Refining a minibinder against a NifU N-terminal domain protein

The target was the NIF system FeS cluster assembly NifU N-terminal domain-containing protein from Acidobacteriota.

Target sequence: MNIDPIYQEVILDHYKNPRNCKDIEGISEKGHNASCGDKVEVIAKIEGDKIEDLSVCTKGCAICTASGSIMSEKVKGMNVKEVEEFIEKVKKYLKGELPEDEFKDIFELQALSGVRKLPVRIKCALLPWITLENTLKQNK

Starting binder sequence: SELEELLEAFLEINGENSERLRKLKEEIQRARREGKRREAYEAYSELFWEVAASPPDREEDQEIQERLLEALREEMKELIRALQ

Predicted complex (target, then binder):
Amino acid sequence: MNIDPIYQEVILDHYKNPRNCKDIEGISEKGHNASCGDKVEVIAKIEGDKIEDLSVCTKGCAICTASGSIMSEKVKGMNVKEVEEFIEKVKKYLKGELPEDEFKDIFELQALSGVRKLPVRIKCALLPWITLENTLKQNK
Amino acid sequence: SELEELLEAFLEINGENSERLRKLKEEIQRARREGKRREAYEAYSELFWEVAASPPDREEDQEIQERLLEALREEMKELIRALQ
């Protein structure tokens, strides 16, 4: 029975204490959700084929903020190609195209699962991931 | 209660989503009256996500939103203890 409110605790923690919003040099992209006003800026410092450092700053709803914060912790240090594949998997998950337990071993991503019930609001959770995807396309 | 006061304050500032939020409030009230703790928990959970997904218009709205999310989480914790 999957009714433990610990997911809500994760969302609140990342909303109140966003990770990795900082001033760094790197390739950057801004994302904007015109319908709700959420804004995200991603700065990625890429060395070779890896994300060496990452900044994700948000101004928006609690879901957008928490999603960006979680993303920043999970992808920092990863290979760029692995991150691109991971982003596609996360996008499918949030849209409900993968099983709810797909990320059972990545607790913070599973904490975002509640947005899957809110089709209009899925884009709030997606915006940081789409913005990072666009940032990485600049590196080509 | 503090939860109800926060929810009403949030409803006043969130006109775009107010119909859905009021429906959830009614579902919670009905489930509580009928002793249906699991149904109340599910409705509180859905309300949490709807509130969390709402875009803030003003700095004041962020505080109301944050406090409401905290109150909802606390209510859910209380209900889950009662279900065990």

All structures and outcomes here are a model's predictions, and none was measured in the lab.

The first candidate made the edit P55V in a binder loop, where the proline rested against the target's Cys36. Predicted affinity increased, and this became the best design so far. Val55 lay against the target's Gly60 and Cys61 instead, and the binder's Glu46 reached target Leu118, although a backbone hydrogen bond from binder Ala52 to target Ile63 was lost. Removing the proline ring probably let the loop settle differently, with a small branched side chain fitting the surface beside the glycine.

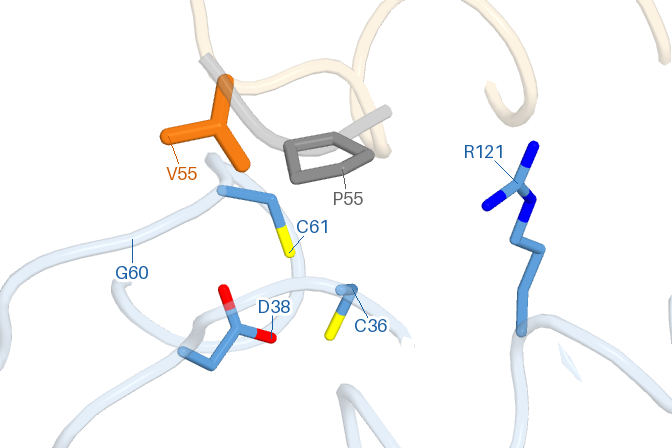
The P55V edit near target Cys36, Gly60 and Cys61, with the old side chain in gray, the new one in orange and the target's residues in blue. Each close-up shows one of several predicted models, with close polar atoms joined by dashes; the text goes by what most predictions agree on, which may be fewer bonds.

Next came F48W in the binder's third helix, where the phenylalanine sat against the target's Gln8, Ile11 and Leu12. The candidate scored above the best design so far and replaced it. Trp48 touched the same residues, so the larger ring probably covered this mostly nonpolar patch more fully. Elsewhere, the binder's Tyr41 and Arg73 gained hydrogen bonds to target Asp4 and the Pro5 backbone, respectively.

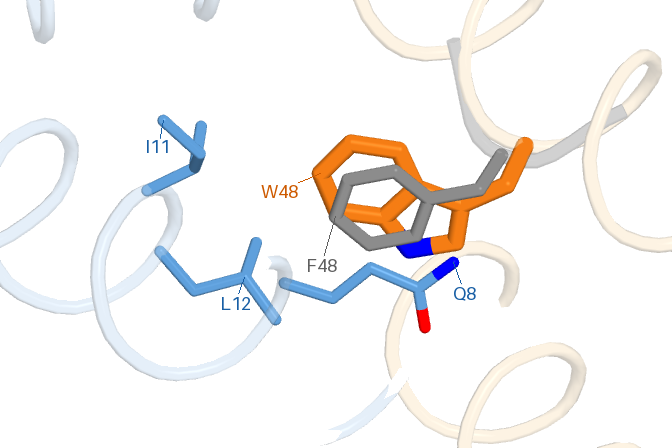
F48W beside target Gln8, Ile11 and Leu12.

E66L+R73E changed the fourth helix. Binder Glu66 had leaned on the target's Tyr15, while Arg73 touched Pro5, Gln8 and Glu9 and hydrogen-bonded to the Pro5 backbone. Predicted affinity decreased, and the pair was dropped. Leu66 reached both Tyr15 and Lys16 of the target, but Glu73 lost the hydrogen bond and put a negative charge next to Glu9. Repulsion there is the likelier cause, though the edits were not tested separately.

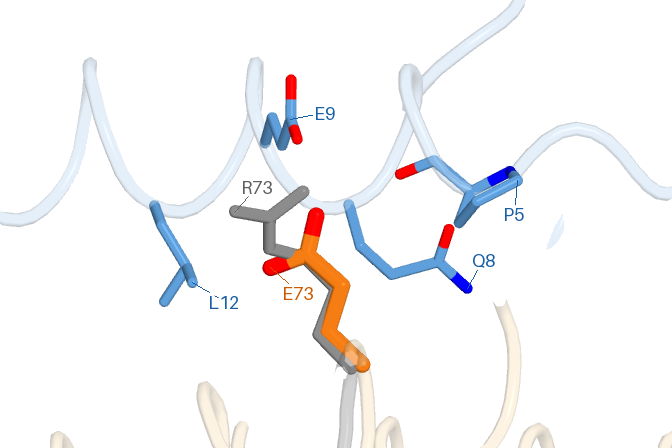
R73E near target Pro5, Gln8, Glu9 and Leu12.

R38L replaced a third-helix arginine that only grazed the target's Met1. This candidate scored below the best design so far. Leu38 made no lasting contact, and the hydrogen bonds from binder Tyr41 to target Asp4 and from binder Arg73 to target Pro5 disappeared. The effect may have been indirect, since the arginine's own contact explains little.

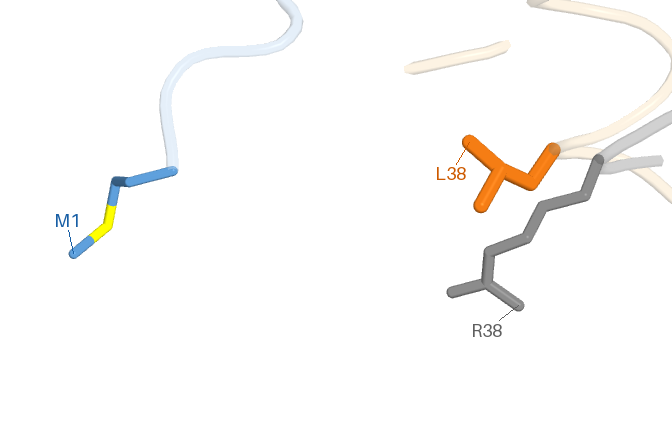
R38L near target Met1.

W48Y returned to the binder tryptophan lying on the target's Gln8, Ile11 and Leu12. Predicted affinity decreased sharply, and the model could no longer place the binder reliably. Size alone is a poor explanation, because the similar phenylalanine had been tolerated. More likely, tyrosine's hydroxyl pointed somewhere that offered it no room or no hydrogen-bonding partner.

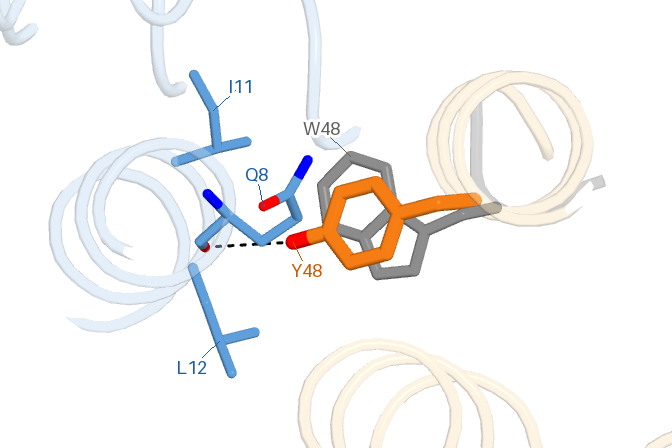
W48Y with target Gln8, Ile11 and Leu12.

A52E altered a third-helix alanine that nestled against the target's Ile63 and shared a backbone hydrogen bond with its Ala62. The candidate scored far below the best design so far, with no trustworthy binding arrangement. Where two backbones approach this closely, there is probably neither space for a glutamate nor enough water around its charge.

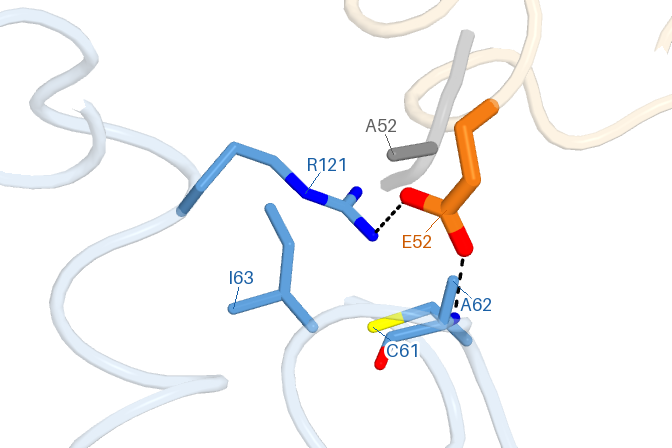
A52E among target Cys61, Ala62, Ile63 and Arg121.

S45T+A53G also lay in the third helix, where Ser45 hydrogen-bonded to the target's Asp4 and Ala53 touched its Arg121. Predicted affinity increased, and both edits were carried forward. Thr45 only brushed Asp4, but the Gly53 backbone hydrogen-bonded to Arg121, and binder Ala52 recovered its backbone bond to target Ile63. The binder's Gln62 and Gln65 also engaged target Tyr15. Losing a methyl group may have let the helix end sit closer, but the gain belongs to the pair.

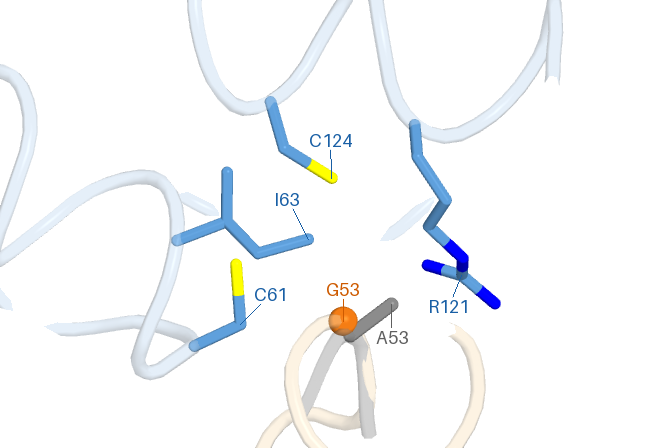
A53G near target Cys61, Ile63, Arg121 and Cys124.

Q62R lengthened a fourth-helix residue that lay against the target's Tyr15. Predicted affinity was essentially unchanged, so the glutamine stayed. Arg62 kept that contact and added a hydrogen bond to the Tyr15 backbone. Such a bond may earn little when it displaces water and pins down a flexible side chain.

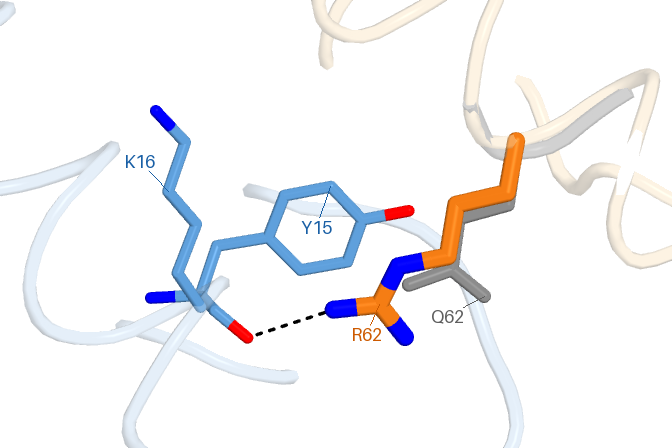
Q62R beside target Tyr15 and Lys16.

R38F+L69F introduced aromatic rings at binder Arg38, which skimmed the target's Met1, and at Leu69, which met its Leu12 from the fourth helix. The candidate scored far below the best design so far. The new rings touched Met1 and Leu12, respectively, but the binder's Gln62, Gln65 and Glu66 all lost hold of target Tyr15. A bulky Phe69 may have levered that helix away, though replacing Arg38 had already proved costly once and could share the blame.

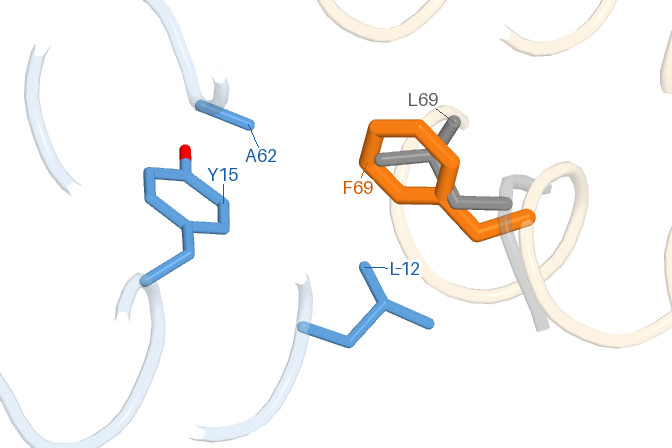
L69F near target Leu12, Tyr15 and Ala62.

Y41M removed a third-helix tyrosine that rested on the target's Asp4 and hydrogen-bonded to both that residue and the Met1 backbone. Predicted affinity decreased. Met41 found the target's Ile3 and Pro5 but made neither hydrogen bond, and the backbone bond from binder Ala52 to target Ile63 was also lost. Nonpolar contact alone apparently could not replace a ring tipped with a hydroxyl.

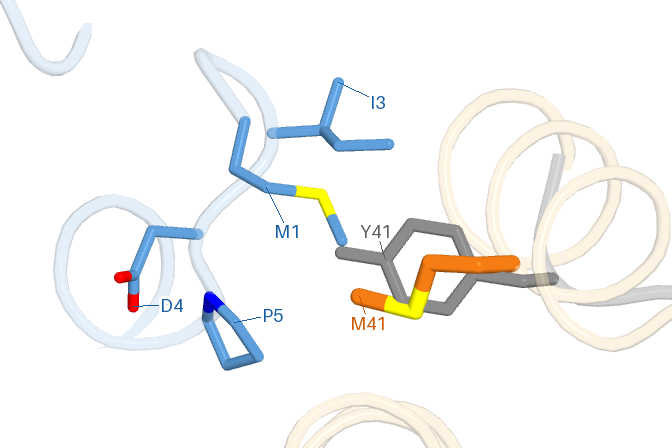
Y41M near target Met1, Ile3, Asp4 and Pro5.

In P56G+R73E, the binder's loop proline had only slight contact with target Tyr15 and Gly60. Its Arg73 touched target Pro5 and Gln8, hydrogen-bonded to the Pro5 backbone and formed a salt bridge with Glu9. The candidate scored far below the best design so far. Gly56 had no persistent contact, and Glu73 again faced the like charge of Glu9, which a new salt bridge from binder Lys77 did not make up for. Repulsion and a looser loop may both have contributed.

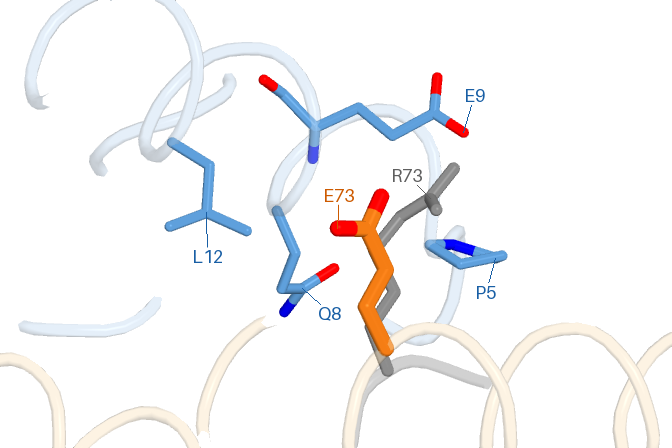
R73E with target Pro5, Gln8, Glu9 and Leu12.

E66I changed only the binder glutamate resting on the target's Tyr15. Predicted affinity increased, making this the best design so far. Ile66 touched both Tyr15 and Lys16, binder Gln65 settled against Tyr15, and binder Gln84 gained a hydrogen bond to target Asn2. An aromatic ring and the carbon stem of a lysine probably suit a nonpolar neighbor. This also strengthened the suspicion that R73E had been the harmful half of E66L+R73E.

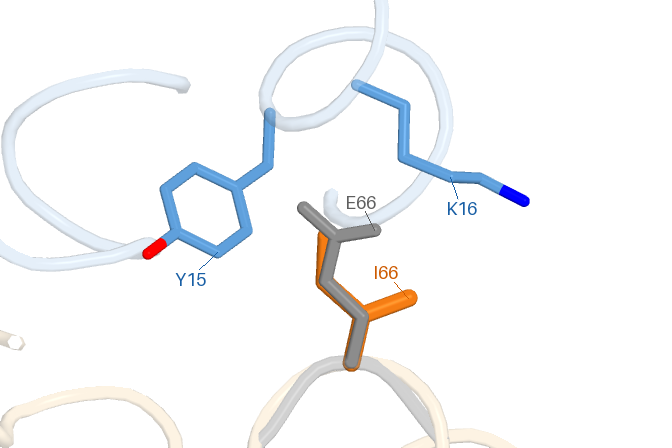
E66I beside target Tyr15 and Lys16.

W49Y shrank a third-helix tryptophan that spanned the target's Ile11, Ile63, Leu112, Gly114, Val115 and Leu118. The candidate scored about level with the best design so far and was not kept. Of those partners, Tyr49 retained only Gly114 and Leu118. The contacts do not explain why so much could be lost at no clear cost.

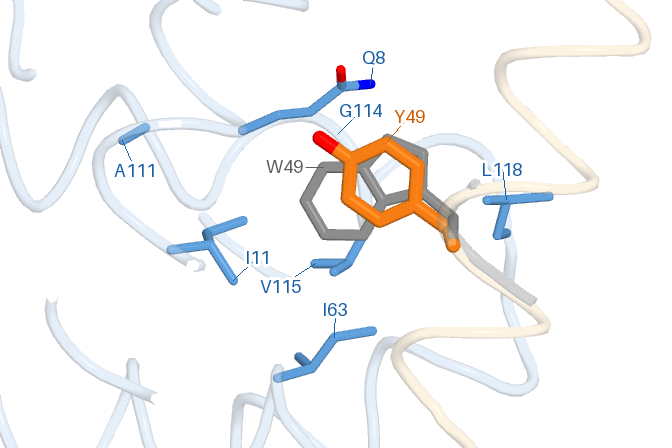
W49Y near target Ile11, Ile63, Gly114, Val115 and Leu118.

Q62R was then tried on the updated binder, whose Gln62 both touched and hydrogen-bonded to the target's Tyr15. Predicted affinity again held steady, and the glutamine remained. Arg62 lay against Tyr15 and bonded to its backbone, apparently an even exchange, although the hydrogen bonds from binder Ala52 to target Ile63 and from binder Gln84 to target Asn2 dropped out.

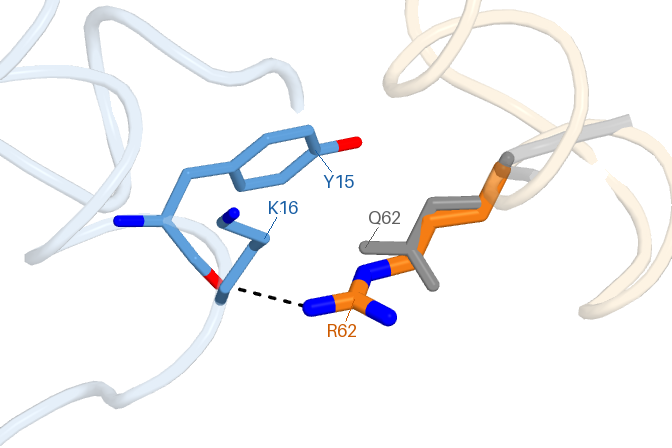
Q62R near target Tyr15 and Lys16.

L69I+R73D combined a change to the binder leucine on target Leu12 with one to the arginine that engaged target Pro5, Gln8 and Glu9. This candidate scored below the best design so far. Ile69 still met Leu12, while Asp73 hydrogen-bonded to Gln8 but gave up the salt bridge and the Pro5 contacts. Binder Tyr41 also shifted from target Met1 and Asp4 to Ile3. Every candidate with an acid at binder position 73 had now fared worse, which implicates the loss of arginine, though each carried another edit.

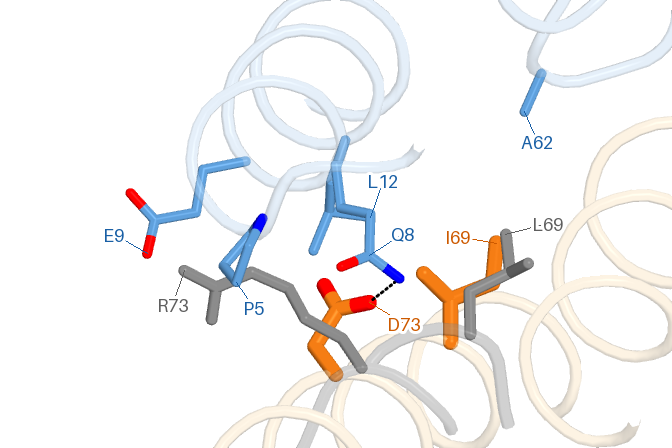
L69I+R73D near target Pro5, Gln8, Glu9 and Leu12.

P56V replaced the binder's loop proline at the fringe of target Tyr15 and Gly60. Predicted affinity stayed about the same, and the edit was set aside. Val56 made only glancing contact with Tyr15. Proline was evidently not essential, so any harm from the earlier P56G probably reflected glycine's particular flexibility.

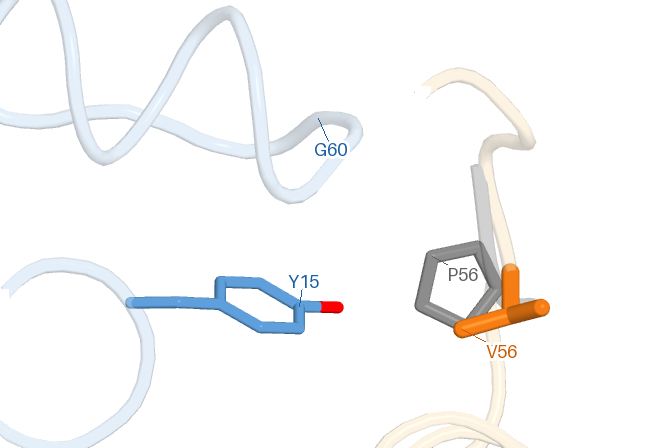
P56V near target Tyr15 and Gly60.

R38K+V55T made conservative changes to binder Arg38, at the edge of target Met1, and Val55, against target Gly60 and Cys61. The candidate scored on a par with the best design so far, and neither edit was kept. Lys38 had no stable contact. Thr55 stayed on Gly60 and traded Cys61 for hydrogen bonds to the target's Asp38 and Cys36 backbone, suggesting that this site accepts a small branched residue, polar or not. Lysine's retained charge may be why position 38 caused no evident trouble here.

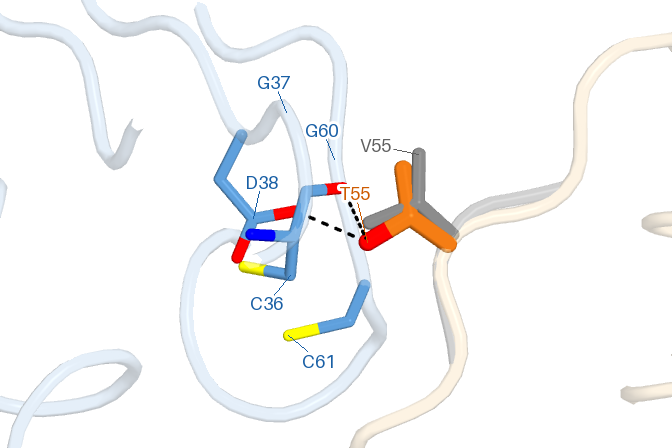
V55T among target Cys36, Gly37, Asp38, Gly60 and Cys61.

E42N changed a third-helix glutamate with no consistent target contact. Predicted affinity showed no real change, and the glutamate stayed. Asn42 did not engage the target either, as expected for a position outside the interface, and some contacts lost elsewhere had no clear effect.

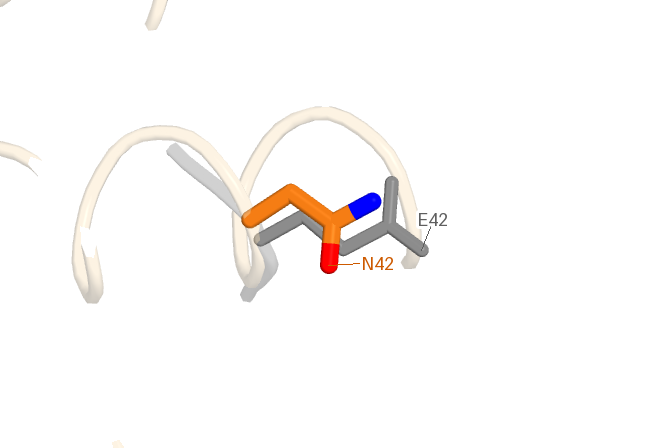
E42N, with no target residue close enough to be drawn.

Q62N shortened the binder glutamine that lay against and hydrogen-bonded to target Tyr15. Predicted affinity decreased, and the edit was discarded. Asn62 kept a hydrogen bond but no longer rested against the tyrosine. Since glutamine and arginine both did so and scored alike, side-chain length probably mattered here.

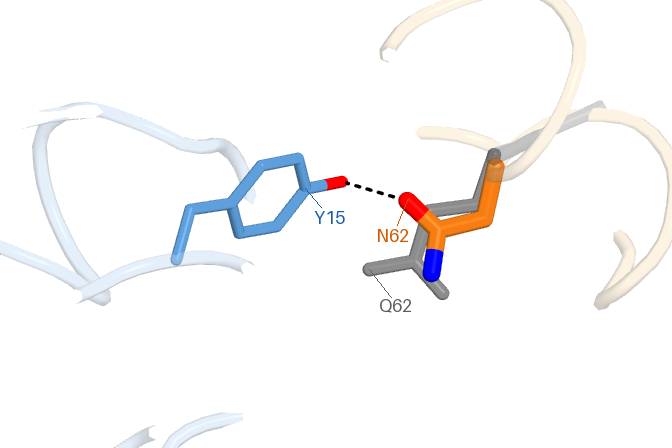
Q62N beside target Tyr15.

The best design overall carried S45T, F48W, A53G, V55 from the P55V edit, and E66I. It scored far above the starting binder, and its interface was predicted with confidence.

Final binder sequence: SELEELLEAFLEINGENSERLRKLKEEIQRARREGKRREAYEAYTELWWEVAGSVPDREEDQEIQIRLLEALREEMKELIRALQ

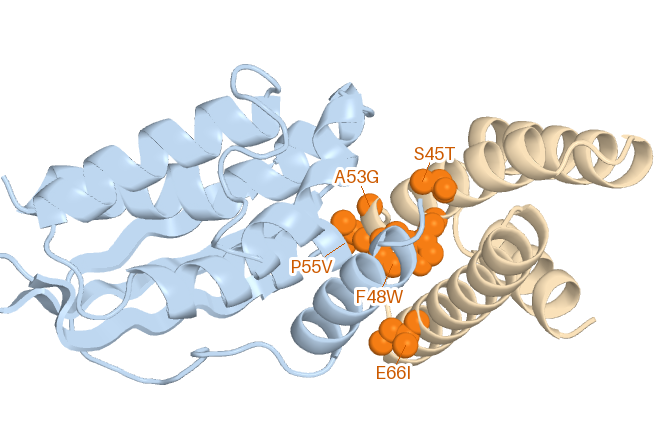
The whole final complex, with the target in pale blue, the binder in pale orange and the side chains that differ from the start as orange spheres.

For this target, the predictions favor a nonpolar center on the binder's third helix. Position 48 did best as tryptophan against target Gln8, Ile11 and Leu12, and tyrosine should be avoided there. Binder Trp49 covered the target patch around Ile63, Val115 and Leu118, though tyrosine served about as well. The end of that helix seems to need small residues, with Ala52 against the target's Ala62 and Ile63 and Gly53, adopted together with Thr45, by its Arg121. Glutamate at binder position 52 was strongly disfavored. In the following loop, position 55 suited valine, or apparently threonine, near target Gly60.

Along the fourth helix, the predictions favor surrounding target Tyr15 with a long polar residue at binder position 62, glutamine at 65 and isoleucine at 66. Leucine at 69 is the safer partner for target Leu12, and arginine at 73 for target Glu9. Acids at 73, phenylalanine at 69 and glycine at 56 appeared only in losing pairs and call for caution. Near the target's N-terminus, the predictions favor keeping the binder's Tyr41 for its hydrogen bonds and a basic residue, rather than a hydrophobic one, at position 38.